# Substitutions in a minibinder against an Activator of Hsp90 ATPase-like protein

The target was the Activator of Hsp90 ATPase-like protein from Paenibacillaceae.

Target sequence: MQAKVVGQTKSTGFQVGVRRTFNIAVEDAWDLITSTQGIELWLGHAAVIFEKGHQYQSSEGITGEIRTVNVHENIRLTWKRESWAKPSTVQVRTIAKGKDQTTISFHQENLGSLEVREEMKVYWEEVLNKLKAMTT

Starting binder sequence: GLSFEEKRAIAQEMLAAYKRGEDPLRVFRGLSREDQKAIIRFFVNELDEDSDAANAVLFALLRDFDASQ

Predicted structure:
Amino acid sequence: MQAKVVGQTKSTGFQVGVRRTFNIAVEDAWDLITSTQGIELWLGHAAVIFEKGHQYQSSEGITGEIRTVNVHENIRLTWKRESWAKPSTVQVRTIAKGKDQTTISFHQENLGSLEVREEMKVYWEEVLNKLKAMTT
Amino acid sequence: GLSFEEKRAIAQEMLAAYKRGEDPLRVFRGLSREDQKAIIRFFVNELDEDSDAANAVLFALLRDFDASQ
Repeated sequence: MQAKVVGQTKSTGFQVGVRRTFNIAVEDAWDLITSTQGIELWLGHAAVIFEKGHQYQSSEGITGEIRTVNVHENIRLTWKRESWAKPSTVQVRTIAKGKDQTTISFHQENLGSLEVREEMKVYWEEVLNKLKAMTT
Repeated sequence: GLSFEEKRAIAQEMLAAYKRGEDPLRVFRGLSREDQKAIIRFFVNELDEDSDAANAVLFALLRDFDASQ
């Protein structure tokens, strides 16, 4: 088997990951990303129930399904723009760094092209920027 | 449990293996679940977070870790 090109895996297409440390406890980071305000940043205007099997659709045209929820740890979900041929998979995590510090990470896989991967990197970095602004 | 220097050495070898086109998770899969958590925390909190290679290895770690639950 040959090595994959940069950003591509044998089973998941193109992928991207971003992360950032926040000066909040892990429970507060989780509440932030699952709040209505947080959801608007990474999923859009949607009523989302973070339970396995819940299907969501935002007014911005993002759709998907919640696949795994481990409270205060991670959420795995499908994430698709209307124009895409197939969904991607997103994992968001909160990882305690200390009592009052938490790293939030977003990872997305099964992206259709390198160009889409680069666009999503910018998207997720901006999500982290906006989340950070909400904690200051 | 692993010392800070042991974690650093493991993380650095995983990155090096990835850059060589080898399986970065070989050592990781042999660790106890508690040591796997420690390596994940080290990648997130102590390693250079601006590297595309470090992010790729971290994602592989997390995917492997979640699948083994």

All structures were computed, and every verdict on binding came from a predicted score for the interface rather than from a measurement.

## p.Leu62Tyr

The first mutant put tyrosine in place of Leu62, which lay in binder helix 4 against target Arg93. The predicted effect was neutral, and the starting design remained the running best. Tyrosine touched target Arg93 and Ile95 as the binder shifted, suggesting that a larger ring could be accommodated without net benefit.

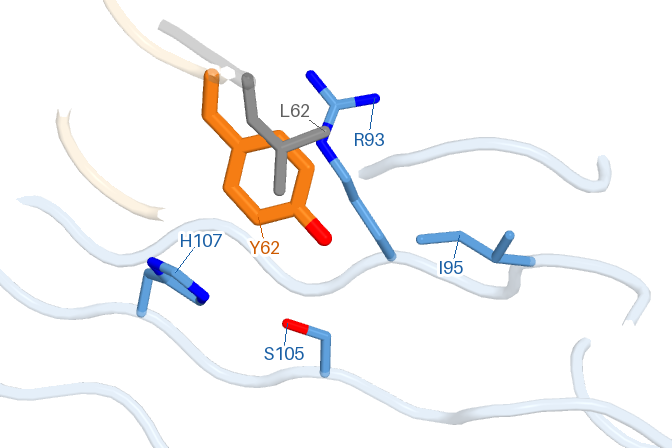
Binder p.Leu62Tyr, with the old side chain gray, the new one orange, and target Arg93, Ile95, Ser105 and His107 blue. Here and below, any dashes link polar atoms that lie close in one sampled model; the discussion ignores those that don't recur across predictions.

## p.Phe59Leu

Binder Phe59, in helix 4, rested against target Gln15, His107 and Glu109 before its change to leucine. This mutant was inferior by the score. It could not be placed reliably on the target, so any explanation was tentative, but leucine may have lacked the broad aromatic face needed here.

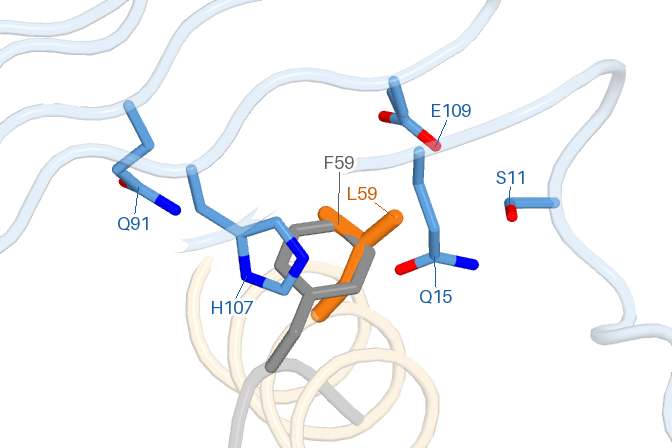
Binder p.Phe59Leu with target Ser11, Gln15, Gln91, His107 and Glu109.

## p.Asn45Ser, p.Asp52Ala and p.Leu58Ile

Three binder residues changed together. Asn45 in helix 3 had touched target Lys97 and hydrogen-bonded to target Thr103. In helix 4, Asp52 had formed a salt bridge with target Arg117, and Leu58 had lain against target Arg19.

The score rated the mutant level with the running best, and it was not kept. Ser45 only grazed target Lys97 and Ala52 had no lasting partner, while Ile58 preserved the packing and binder Glu49 gained a hydrogen bond to target Thr21. The lost polar contacts were perhaps dispensable, or offset by that gain.

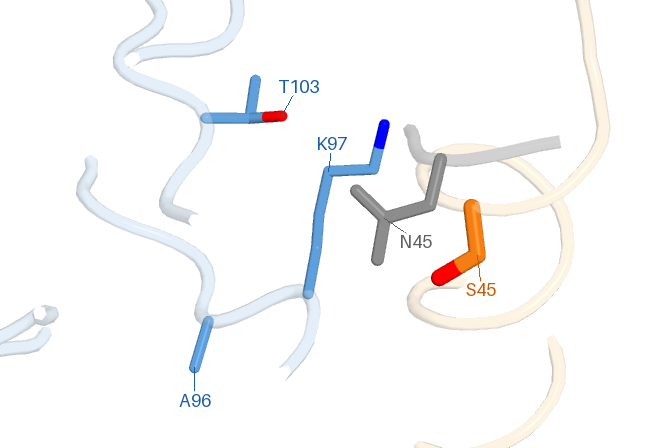
Binder p.Asn45Ser with target Ala96, Lys97 and Thr103.

## p.Asp66Trp

Tryptophan replaced Asp66, the helix 4 residue that formed a salt bridge with target Arg93. The mutant was predicted to bind more weakly. No dependable bound arrangement emerged, although exchanging a carboxylate for a bulky neutral ring plausibly cost a useful charge pair.

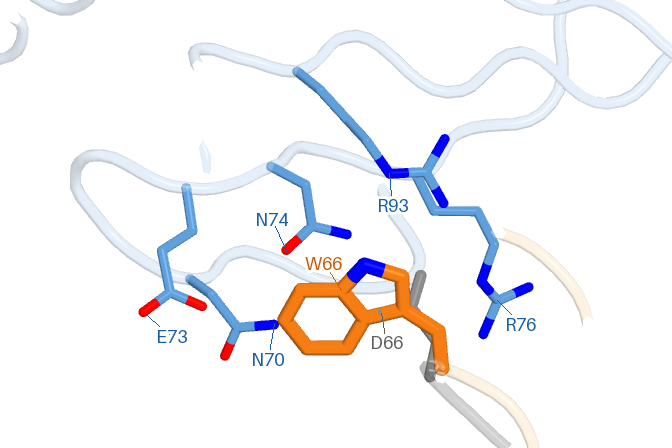
Binder p.Asp66Trp with target Asn70, Glu73, Asn74, Arg76 and Arg93.

## p.Glu49Gly

Binder Glu49, a loop residue lying against target Arg19, was reduced to glycine. Predicted binding was about the same, leaving the running best in place. Glycine scarcely reached that arginine, but the binder shifted and its Asp48 formed a salt bridge with target Lys97, which may have compensated.

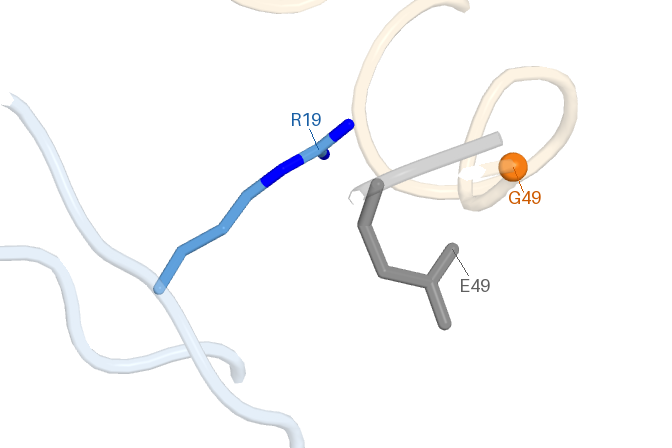
Binder p.Glu49Gly beside target Arg19.

## p.Phe43Arg

Phe43 in binder helix 3, whose backbone hydrogen-bonded to target Arg19, became arginine. The mutant was neither superior nor inferior by the score and was set aside. Arg43 made no persistent contact, and in the shifted complex the backbone of binder Glu49 bonded to target Arg19. One backbone bond apparently stood in for another.

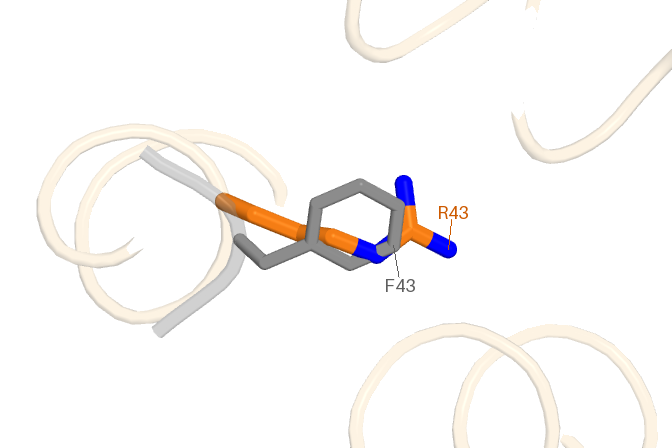
Binder p.Phe43Arg, with no target residue near enough to draw.

## p.Glu49Asp, p.Leu58Ala and p.Asp66Leu

This mutant shortened binder Glu49 and Leu58, both neighbors of target Arg19, and put leucine in place of Asp66, the partner of target Arg93. The predicted effect was strongly negative. The modelled complex was too uncertain to assign contacts. Reduced packing and a missing charge pair could both have contributed, but no single substitution could be blamed.

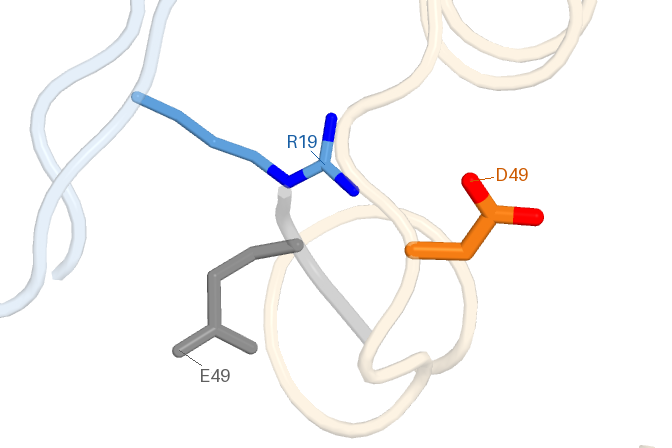
Binder p.Glu49Asp beside target Arg19.

## p.Gln69Asn

The binder's last residue, Gln69, only brushed target Asn70 and was shortened to asparagine. The predicted effect was negligible, so the starting design still stood. Asn69 had no stable contact, consistent with a chain end that contributed little.

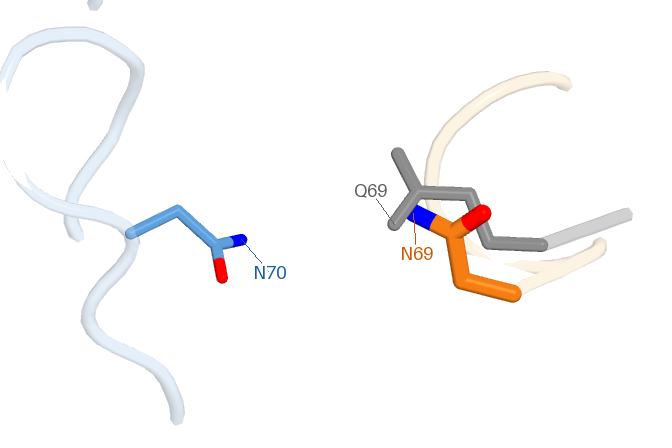
Binder p.Gln69Asn beside target Asn70.

## p.Arg41Gln

Glutamine replaced Arg41 in binder helix 3, which had made only glancing contact with target Ile95 and Ala96. This mutant was far superior by the score and became the running best.

Gln41 hydrogen-bonded to the backbone of target Ala96. Elsewhere, binder Glu49 bonded to target Thr21 and binder Asn55 settled against target Arg19, while binder Val44 and Asn45 lost their packing on target Thr103 and Lys97, respectively. The shorter, neutral amide probably suited the strand backbone better, and removing a positive charge near target Lys97 may also have helped.

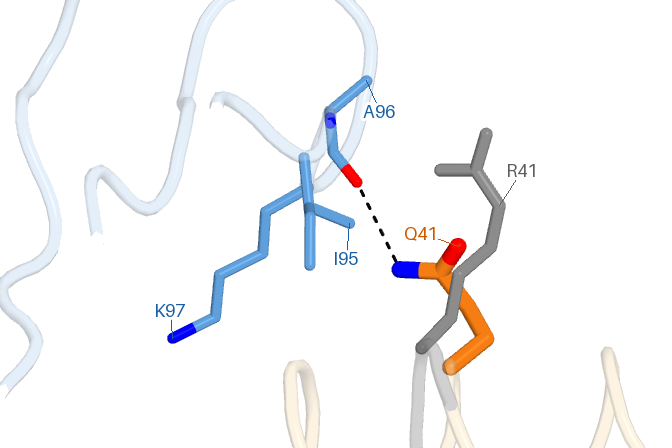
Binder p.Arg41Gln with target Ile95, Ala96 and Lys97.

## p.Val44Ile

In the running best, Val44 of helix 3 touched target Ile95 and bonded through its backbone to target Arg19. With isoleucine there, the binder was predicted to bind about as tightly, and valine was retained. Ile44 kept both interactions and also reached target Lys97 and Thr103, showing that extra contact need not improve a prediction.

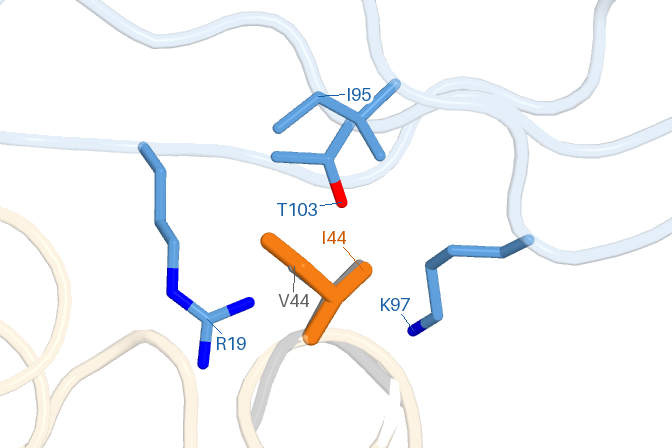
Binder p.Val44Ile with target Arg19, Ile95, Lys97 and Thr103.

## p.Gly21Asp, p.Leu62His and p.Phe65Glu

Of these three binder positions, only Leu62 had steadily touched the target, at its Arg93; Gly21 lay in a loop and Phe65 in helix 4. Together the substitutions had a negative predicted effect. His62 still lay against target Arg93, and neither new acid found a partner. The contacts did not explain the decline.

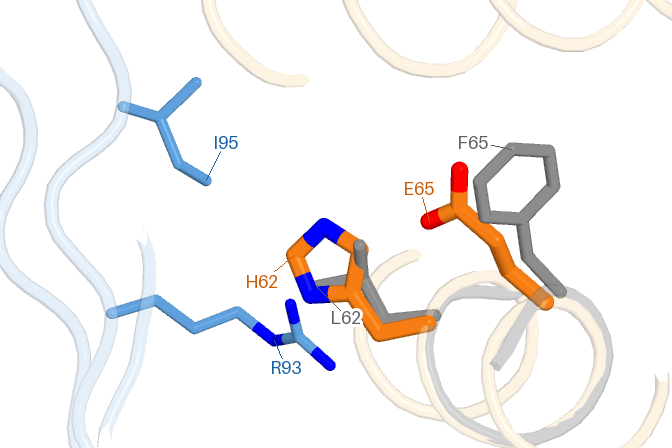
Binder p.Leu62His and p.Phe65Glu with target Arg93 and Ile95.

## p.Phe43Ile

Binder Phe43, still bonded through its backbone to target Arg19, was changed to isoleucine. The mutant was comparable by the score and was not carried forward. Ile43 made only marginal contact with that arginine. As with p.Phe43Arg, the identity of this side chain seemed to matter little.

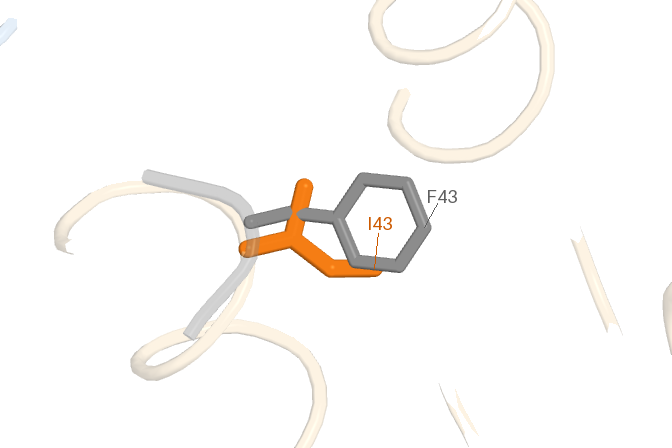
Binder p.Phe43Ile, with no target residue within drawing distance.

## p.Leu62Asp

Aspartate replaced binder Leu62, placing an acid where a hydrocarbon had rested on target Arg93. Much weaker binding was predicted.

Asp62 did form a salt bridge with target Arg93 and a hydrogen bond to target Gln91. However, the binder moved: its Lys37 paired with target Glu73, but its Phe43 lost the bond to target Arg19, and its Glu49 lost contacts with target Arg20 and the Thr21 backbone. Since leucine and tyrosine both served here, the site probably favored a large nonpolar surface over an additional charge pair.

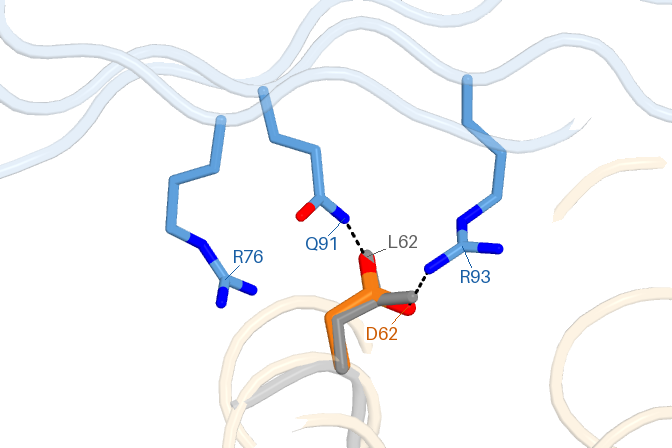
Binder p.Leu62Asp with target Arg76, Gln91 and Arg93, the old binder superimposed on the new pose.

## p.Gln41Tyr

Binder Gln41, hydrogen-bonded to the backbone of target Ala96, was exchanged for tyrosine. The score placed this mutant far below the running best. Tyr41 merely skimmed target Ala96, Lys97 and Gly98. Although binder Val44 and Asn45 gained contacts nearby, target Arg19 lost its bonds to the backbones of binder Val44 and Leu47 and its packing with binder Glu49. Like arginine, tyrosine seemed unable to reproduce the fit of the amide.

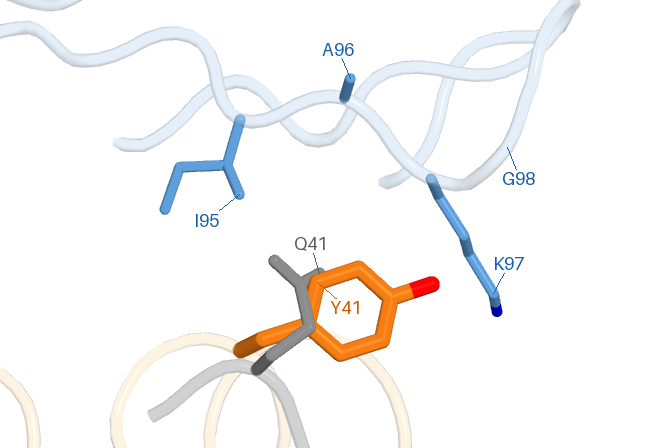
Binder p.Gln41Tyr with target Ile95, Ala96, Lys97 and Gly98.

## p.Asp66Glu

This substitution lengthened binder Asp66, the salt-bridge partner of target Arg93, by one methylene group. The mutant was predicted to bind more tightly and became the running best. Glu66 kept the bridge, and binder Arg63 gained packing against target Gln91. The longer reach may have let helix 4 sit more comfortably while preserving the charge pair.

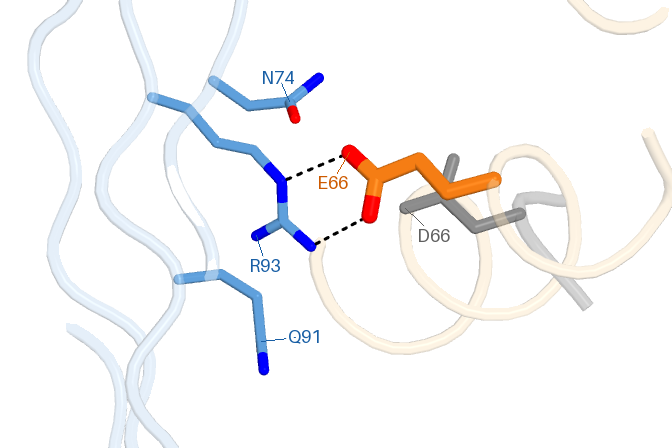
Binder p.Asp66Glu with target Asn74, Gln91 and Arg93.

## p.Tyr18Gly, p.Asp48Pro and p.Arg63Asn

Before these substitutions, binder Tyr18 in helix 1 had no regular target contact, and loop residue Asp48 only grazed target Arg19. Arg63 in helix 4 lay against target Gln91, His107 and Glu109, forming a salt bridge with the last, but it also sat near the positive charge of target Arg76.

The predicted effect was positive, and all three entered the running best. Gly18 and Pro48 engaged the target no more than their predecessors had. Asn63 hydrogen-bonded to target Arg93 and Glu109, binder Glu66 gained a bond to target Asn74, and binder Phe59 lost contact with target Val18. Relief of charge repulsion was a plausible reason, as was a loop stiffened by proline, but no mutant separated the three substitutions.

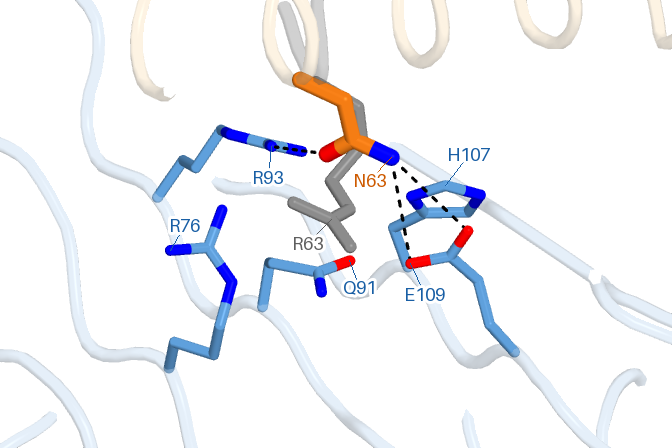
Binder p.Arg63Asn with target Arg76, Gln91, Arg93, His107 and Glu109.

## p.Phe59Gln

Glutamine replaced binder Phe59, whose ring by then covered target Gly17, Ser105 and His107. By the score, the mutant was inferior to the running best. Gln59 still touched target His107 and hydrogen-bonded to target Arg93, while binder Asp52 paired with target Arg117. Together with the leucine result, this suggested that a flat aromatic ring fitted these strands better than either an aliphatic or a polar side chain.

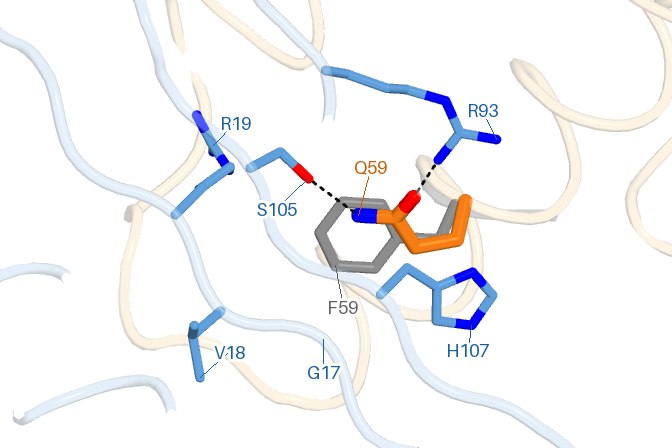
Binder p.Phe59Gln with target Gly17, Val18, Arg19, Arg93, Ser105 and His107.

## p.Glu66Trp

Binder Glu66, which bonded to target Asn74 and paired with target Arg93, became tryptophan. The substitution had a negative predicted effect. Trp66 lay against target Asn70 and Glu73 instead, and binder Asn63 gained a hydrogen bond to target Gln91. These contacts apparently could not replace those of the carboxylate, in agreement with p.Asp66Trp.

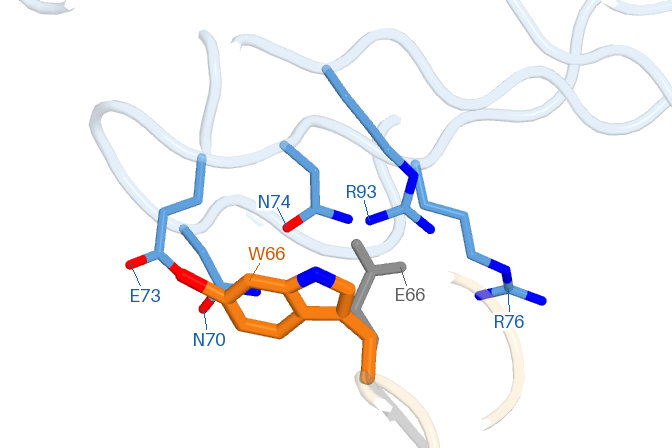
Binder p.Glu66Trp with target Asn70, Glu73, Asn74, Arg76 and Arg93.

## The final design and what the predictions favored

The overall best design carried p.Tyr18Gly, p.Arg41Gln, p.Asp48Pro, p.Arg63Asn and p.Asp66Glu. It was far superior to the starting design by the score, and its interface was modelled with confidence.

Final binder sequence: GLSFEEKRAIAQEMLAAGKRGEDPLRVFRGLSREDQKAIIQFFVNELPEDSDAANAVLFALLNDFEASQ

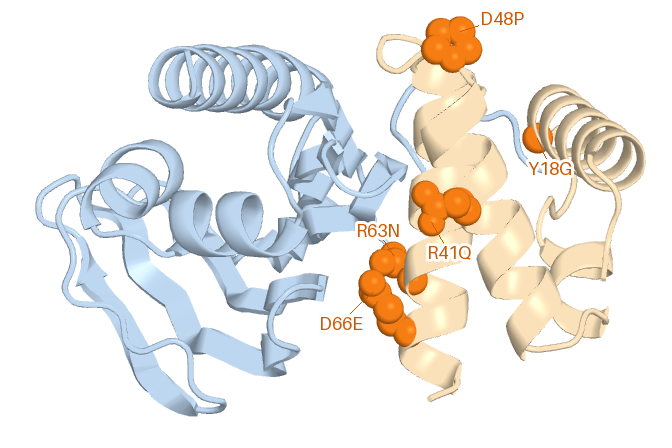
The whole final complex, with the target pale blue, the binder pale orange and the side chains that differ from the start as orange spheres.

The predictions favored a binder that engaged the target's strands around two arginines. Target Arg19 was held by the backbones of binder Phe43, Val44 and Leu47, and by contacts from binder Glu49, Asn55 and Leu58. Target Arg93 was met by binder Leu62, Asn63 and Glu66.

The clearest preferences on the binder were glutamine at position 41 to bond with the backbone of target Ala96, phenylalanine at 59 to cover the surface around target His107, a large and mostly nonpolar residue at 62, and an acid at 66, with glutamate ahead of aspartate. A neutral amide at 63 was favored only as part of a combination. Positions 43, 44 and 69 tolerated the substitutions tried.

The predictions argued against arginine or tyrosine at 41, leucine or glutamine at 59, aspartate at 62 and tryptophan at 66. At positions 59 and 62, they favored keeping broad nonpolar packing over trading it for a new hydrogen bond or salt bridge.